Side-chain replacements in a minibinder designed against Penaeus glutathione transferase

The starting design is an 87-residue, four-helix minibinder that lies against a largely helical surface of glutathione transferase from Penaeus, mainly through its second and fourth helices. All structures and changes in binding described here come from computation, not from experiment.

Target sequence: MADKDEEEKRKQFKEDFFPNVLEPALTRLEKRLTEKQWFVGDKLTWADFIISLGFGHVKERKPEVFEKFPAVAGHIEKVRELPKIKEWIKRRPVTPY

Starting design: SRARYRALAELLRASGDPEIVNFALILLAIFIAEDMPPEGDLRVGREVLGEIRSRMERIARSSKDEAVRESARRAKGDAEYVLELIN

Predicted complex (target, then binder):
């Protein structure tokens, strides 16, 4: 039982969160990943793991969010295909969100 | 700089939209990673993943929206797995 109605939730996402918070962050990440192989420094780190696990889950439900960010989308899939990460994704709980 | 972290914390606490909760968690990690040194400090990574775990645990216990609680439990699991992976 949420404090806000469903219409207000969707408006907050489309009109505030996406253009003012998410899109600028994805734009910065896109540039970084066209210039670098990994999020931090020149090697795979915790940042690649946690960001790709989280964004990968979201990308499955909302692929349109990443249409303008092919380097981010490609990076998400590259990390999710690593054997240990792929195996974790298979055994982690399945959730609707 | 600290304003964006406070805004994310408020979205995590106040939002009944599991999609915003999912993105806000990941953005927390992104904002911290953007300020990290090039070598990727493991101590900073452990702190960030621990913070994600703690926030998701709190949300999973306190949110009135089951979808939000489920999303928080999954995100907590991801953070815990990455902590194990890097140790």
């Amino acid at each position: 039982m949420a404090d806000k109605d469903e219409e207000e939730k969707r408006k907050q996402f489309k009109e505030d969160f996406f253009p003012n918070v998410l899109e600028p962050a994805l734009t910065r990440l896109e540039k970084r990943l066209t210039e670098k192989q990994w999020f931090v420094g020149d090697k795979l780190t915790w940042a690649d793991f946690i960001i790709s696990l989280g964004f990968g889950h979201v990308k499955e439900r909302k692929p349109e969010v990443f249409e303008k960010f092919p380097a981010v989308a490609g990076h998400i899939e590259k990390v999710r295909e690593l054997p240990k990460i792929k195996e974790w994704i298979k055994r982690r709980p399945v959730t609707p969100y | 700089s600290r304003a964006r972290y406070r805004a994310l914390a408020e979205l995590l606490r106040a939002s009944g939209d599991p999609e915003i909760v999912n993105f806000a968690l990941i953005l927390l990690a992104i904002f911290i990673a953007e300020d990290m040194p090039p070598e990727g400090d493991l101590r900073v990574g452990r702190e960030v993943l621990g913070e994600i775990r703690s926030r998701m645990e709190r949300i999973a216990r306190s949110s009135k929206d089951e979808a939000v609680r489920e999303s928080a439990r999954r995100a907590k699991g991801d953070a815990e797995y990455v902590l194990e992976l890097i140790n």

On binder helix 2, F23, I26, L27 and I30 cover a nonpolar patch that includes target F17, L22, I51 and F55. Binder M36, V48, L49, V82 and I86 gather around target W46. On binder helix 4, R74 hydrogen-bonds to target H57, and D78 pairs with target R92. Each trial is compared with the parent sequence, meaning the best design up to that point.

Trial 1 makes the replacement V82F, which ranks far worse. Binder V82, on helix 4, sits against target W46, F49 and I50, whereas the phenylalanine variant has no reliably modelled binding position. The site probably suits a compact nonpolar side chain and lacks room for a ring.

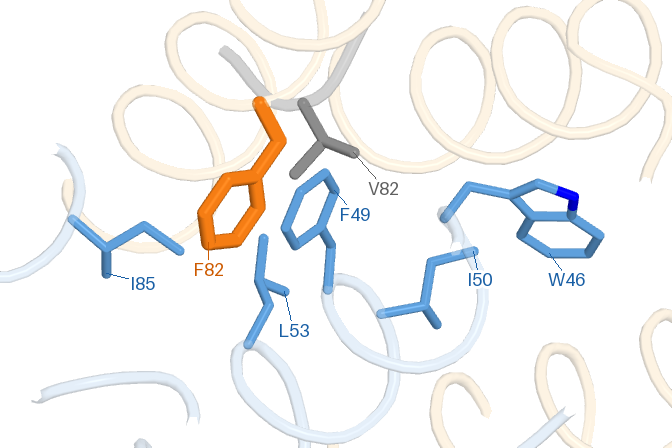
V82F beside target W46, F49 and I50, with the old side chain gray, the new one orange and target residues blue. Dashes in these pictures mark polar contacts in a single prediction; some don't hold up in repeat predictions, and the text doesn't count them.

Trial 2 combines E19R, F31T and Y81P, and computed binding goes down sharply. On helix 2, R19 keeps the glutamate's contact with target Y97 but not with K62, and T31 loses a faint contact with target A25 and R28. On helix 4, P81 still meets target W88 but lacks the tyrosine's hydrogen bond to the K84 backbone. The binder shifts, drawing its L11 and I20 off target F17. Helix disruption by proline is a plausible cause, though it is not tested alone.

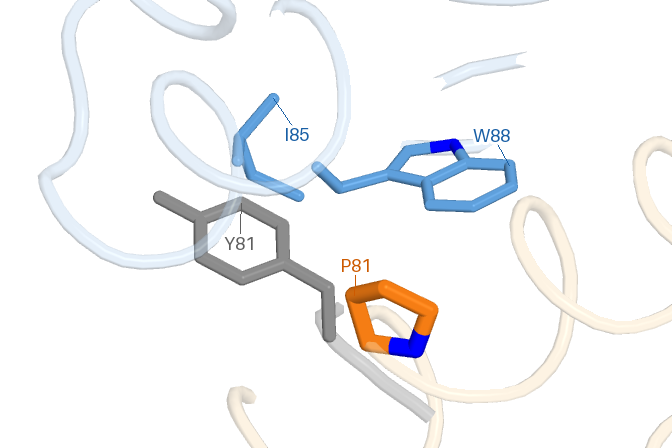
Y81P near target I85 and W88, with the old binder superimposed on the new pose.

With P37Y, L49F and K64E in trial 3, predicted binding is greatly reduced. The loop tyrosine Y37 reaches target W46, F49 on binder helix 3 keeps the leucine's partners, target W46 and I50, and loop position 64 stays off the target. Binder E19 and S71 lose target Y97, and binder I86 loses target F49. Two added rings may crowd the tryptophan and unsettle the wider interface.

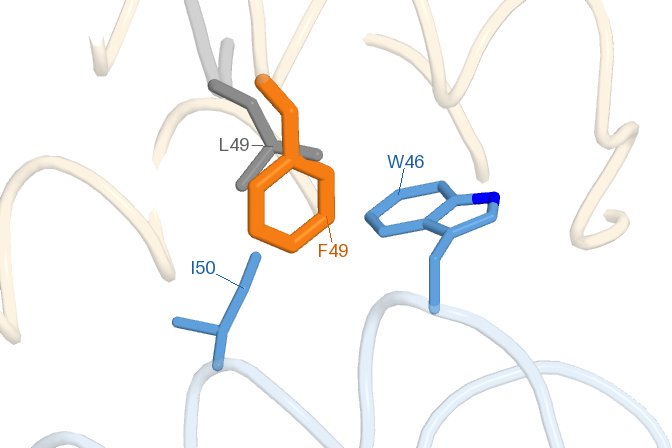
L49F beside target W46 and I50.

Trial 4 introduces A33L, which is predicted to boost binding. The alanine, on binder helix 2, only grazes target V40, W46 and A47, while the leucine packs against target R32 and F39. Its longer nonpolar side chain apparently fills spare room between the aromatic ring and the arginine's hydrocarbon stem. A33L is carried into the parent sequence.

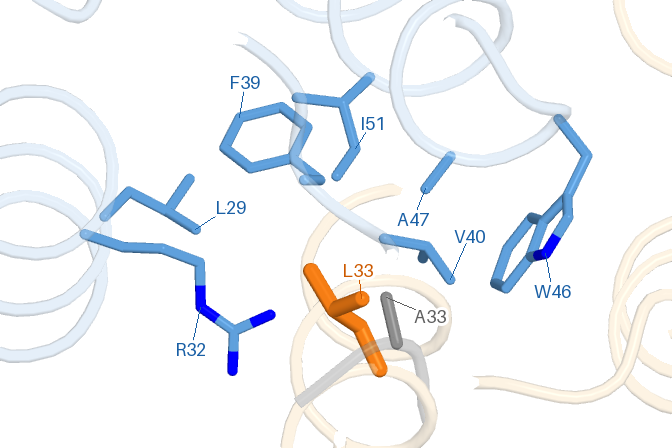
A33L among target L29, R32, F39, V40, W46 and A47.

In trial 5, N22R leaves predicted binding essentially unchanged. On helix 2, the arginine turns light contacts with target H57 and Y97 into firmer packing, but it approaches the like-charged target R61. Binder R74 also trades packing on target H57 for contacts with R92 and P93. Gains and costs seem to cancel, and the parent sequence is retained.

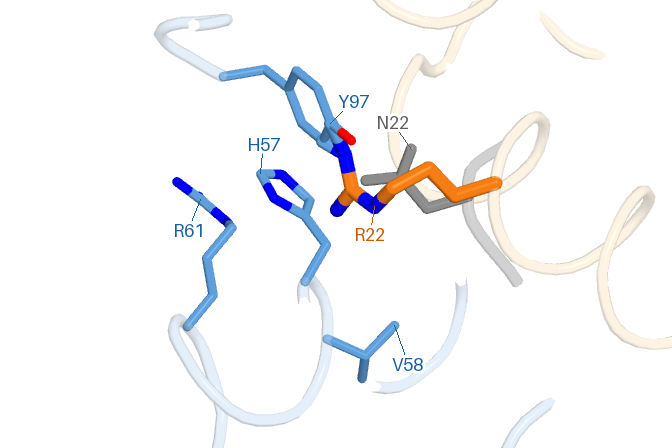
N22R near target H57, R61 and Y97.

Trial 6, with D17E, G45V and A79Y, ranks far worse. The loop glutamate E17 forms a salt bridge with target R10 but lies near the acidic E6. On helix 3, V45 presses on target W46, which the glycine scarcely reached, and Y79 on helix 4 only brushes target I50 and G54. Binder F23, V48 and I86 lose target F17, W46 and F49, respectively, so the added bulk may displace existing packing.

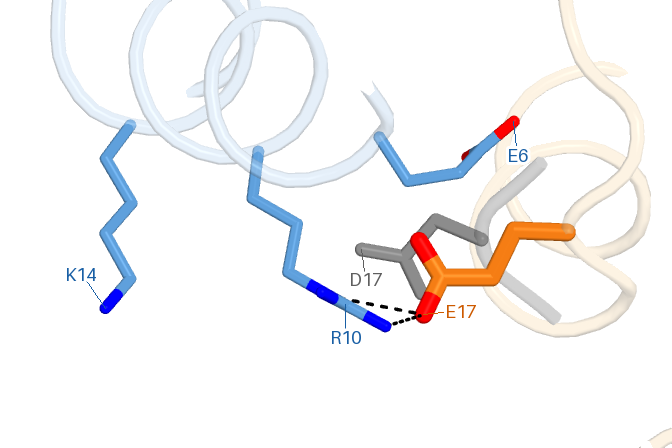
D17E with target E6, R10 and K14.

The single replacement of trial 7, M36D, is expected to hurt binding severely. The loop methionine rests on target V40 and W46. With aspartate, the binder adopts a different pose, placing this residue by target E6 and salt-bridging it to R10. A short, charged side chain is presumably a poor cover for the nonpolar patch, and the new ion pair does not compensate.

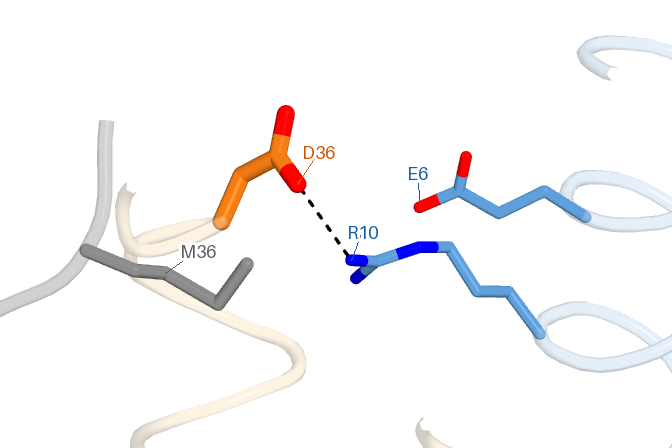
M36D near target E6 and R10, with the old binder superimposed on the new pose.

For P18F, P38S and I52M in trial 8, computed binding again falls steeply. Binder P18, at the start of helix 2, lies against target Y97, whereas the phenylalanine meets target H57 in a shifted pose. Loop residue S38 stays marginal to target V40 and G41, and M52 on helix 3 loses a faint contact with target I50. Removing two prolines could loosen the binder, but the contacts single out no cause.

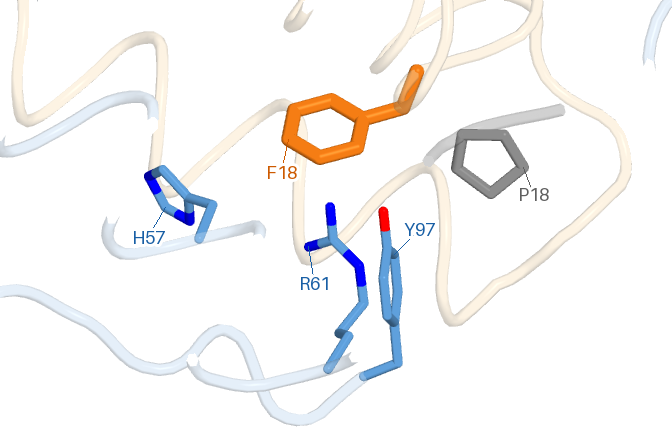
P18F with target H57, R61 and Y97.

Trial 9 brings together F31Y, E70F and R74K, and ranks about level with the parent sequence, which stays. Binder position 31 remains peripheral. On helix 4, F70 extends the glutamate's contact with target T95 to P96. K74 gives up the arginine's hydrogen bond to target H57 for one to the Y97 backbone, and binder D78 bonds to H57 instead. This polar network appears able to rearrange at little cost.

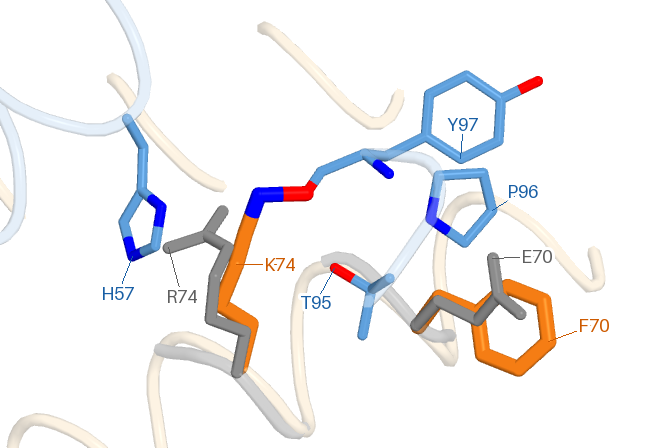
R74K and E70F beside target H57, T95, P96 and Y97.

In trial 10, A14T, I52A and R74N are predicted to diminish binding. T14 on binder helix 1 just reaches target K9, A52 loses the faint contact with target I50, and N74 leaves target H57 to hydrogen-bond with T95. Shortening I52 may weaken the binder's own packing, although the effects cannot be separated.

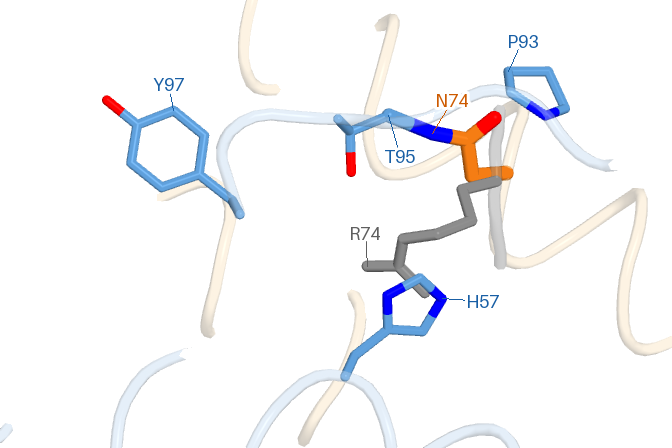
R74N with target H57, P93, T95 and Y97.

Trial 11 applies I52A, E70D and G77P and ranks far worse. In the parent sequence, binder E70 packs against target T95, while I52 and G77 only skim target I50 and W88. The variant has no dependable pose. Since I52A still allowed one in trial 10, suspicion falls on the proline, which could distort helix 4 immediately before binder D78.

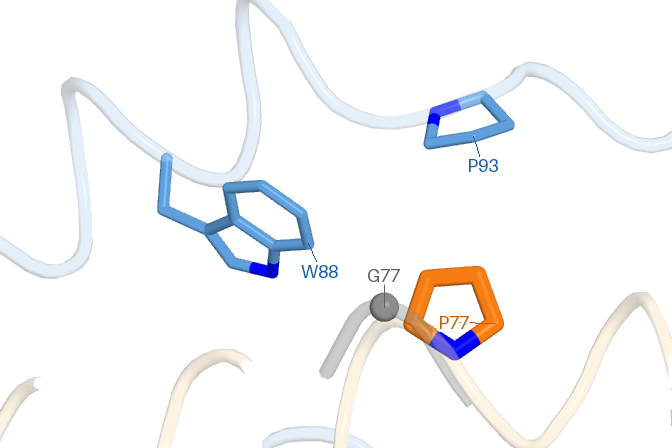
G77P near target W88 and P93.

After G16V, E70I and R74A in trial 12, computed binding holds steady, and none is kept. Loop residue V16 gains a backbone hydrogen bond to target R10, and I70 packs on target P96 in place of T95. A74 nearly abandons target H57, but binder D78 again supplies a hydrogen bond to it. The arginine thus seems dispensable, at least with these accompanying changes.

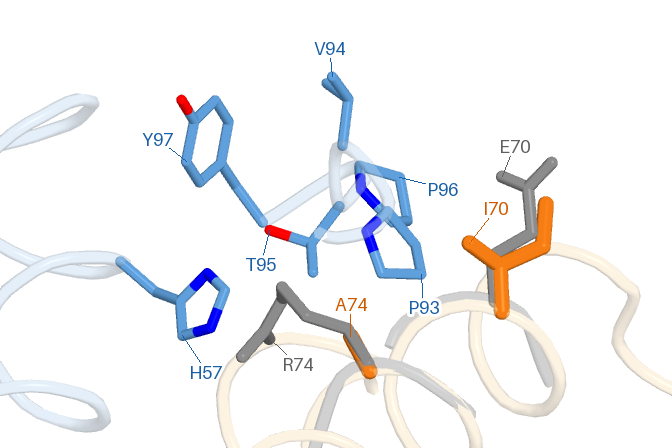
R74A and E70I near target H57 and the segment from P93 to Y97.

Trial 13 consists of P18R, L42M and A67P, which together are expected to hurt binding. R18 adds a hydrogen bond to its packing on target Y97, P67 on helix 4 keeps the alanine's contact with that tyrosine, and position 42 on helix 3 stays off the target. These contacts do not explain the decline.

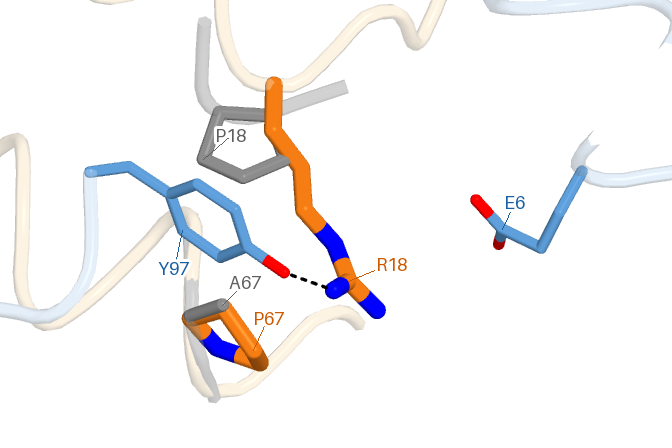
P18R and A67P with target E6 and Y97.

With A24G, L25P and G40D in trial 14, predicted binding is improved. Positions 24 and 25 on helix 2 have no steady target contact before or after, and loop position 40 loses a slight one with target V40. Elsewhere, binder L33 gains target A47, and binder D41 packs on target T45 and forms a backbone hydrogen bond with W46, while binder R74 loses its hydrogen bond to target H57. Glycine and proline usually destabilize helices, so the benefit may reflect an indirect adjustment of the binder's shape. No one replacement can be credited, and all three join the parent sequence.

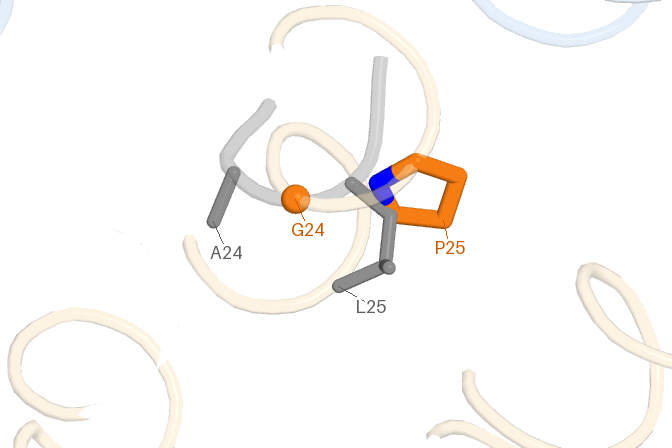
L25P and A24G, with no target residue close enough to be drawn.

Trial 15 tests L8V, and the variant ranks about the same. The helix 1 leucine is barely within reach of target V21, and the valine has no lasting contact. Binder L33 also loses target A47. Position 8 seems to contribute little directly, and the leucine stays.

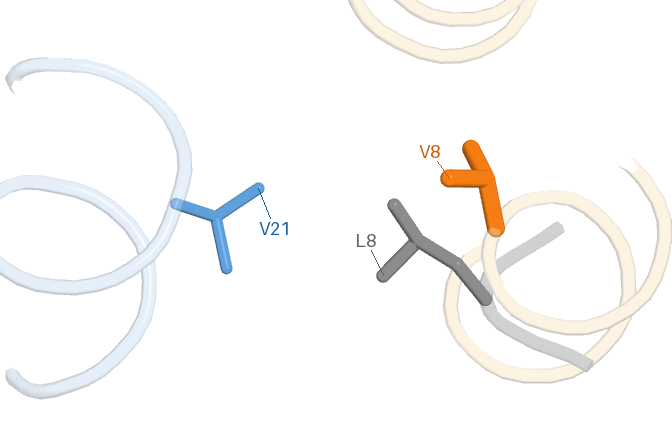
L8V near target V21.

I20Q, in trial 16, also has no clear effect on computed binding and is not adopted. The helix 2 isoleucine packs against target K14 and F17, whereas glutamine holds neither. Binder D17 and E19 lose their salt bridges to target K14, and binder L11 leaves target F13. This edge of the interface appears to matter less than its contacts suggest.

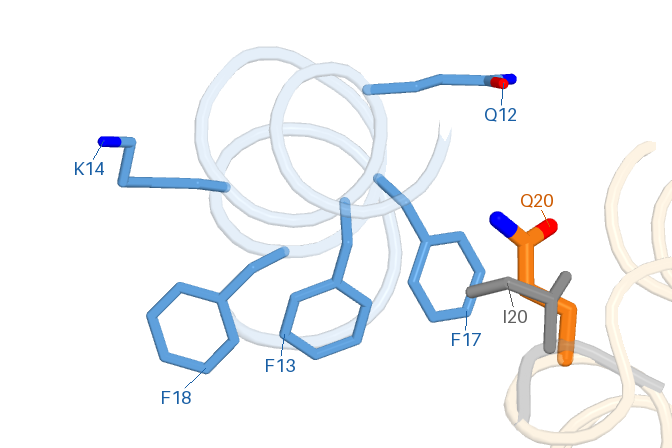
I20Q near target F13, K14, F17 and F18.

For L11W, D17G and E70D in trial 17, predicted binding is little changed, so the parent sequence stands. W11 on helix 1 exchanges target F13 for F17 and V21, G17 gives up the salt bridge to target K14, and D70 keeps target T95. Both edges appear tolerant, which also makes E70D an unlikely cause of the loss in trial 11.

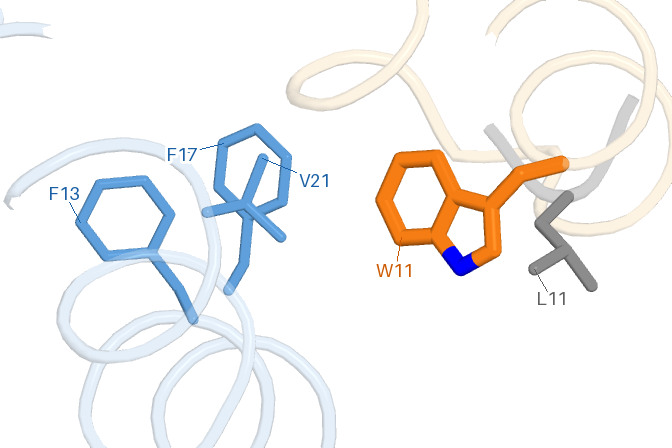
L11W with target F13, F17 and V21.

Trial 18 places R74E, G77K and D78I on helix 4, and computed binding drops heavily. In the parent sequence, binder R74 packs on target H57 and R92, G77 skims target W88, and D78 packs on target L53, hydrogen-bonds to W88 and pairs with R92. No credible pose emerges for the variant. Isoleucine cannot make the aspartate's polar bonds, and K77 may repel target R92, but neither explanation is isolated.

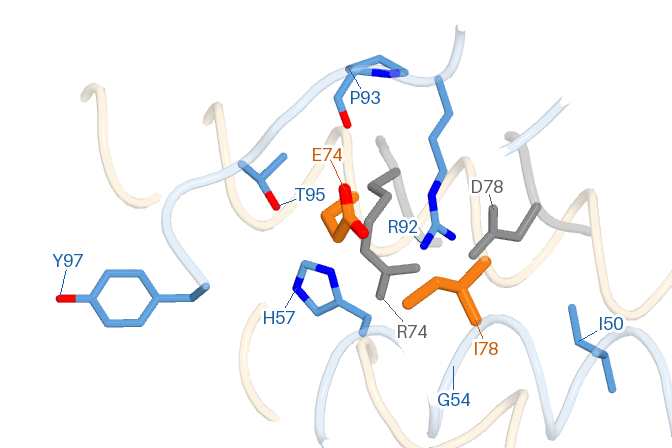
R74E and D78I near target G54, H57 and R92, with the variant superimposed on the earlier design's pose.

The best design overall is that of trial 14, carrying A24G, L25P, A33L and G40D. It ranks better than the starting design, and its interface is predicted with confidence.

Final design: SRARYRALAELLRASGDPEIVNFGPILLAIFILEDMPPEDDLRVGREVLGEIRSRMERIARSSKDEAVRESARRAKGDAEYVLELIN

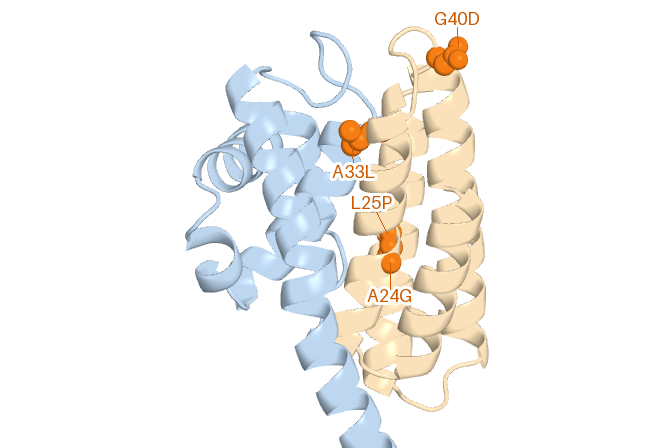
The whole final complex, with the target pale blue, the binder pale orange and side chains that differ from the start as orange spheres.

For this target, the predictions favor closely fitted nonpolar side chains. Single replacements support leucine over alanine at binder position 33, against target R32 and F39, methionine over aspartate at 36, on target V40 and W46, and valine over phenylalanine at 82, against target W46, F49 and I50. Binder F23, I26, L27 and I30 cover the patch around target F17 and F55, though their importance is inferred from contacts alone. Combined replacements suggest keeping an acid at binder position 78 for target W88 and R92, and tyrosine at 81 for target K84 and W88.

Binder positions 8, 11, 20, 22, 70 and 74 accept at least some variation, and extra peripheral salt bridges or hydrogen bonds do not reliably improve predicted binding. The predictions discourage added bulk or a negative charge against target W46 and, less directly, proline in binder helix 4. Positions that face away from the target still deserve testing, because they may alter how the contacting residues sit.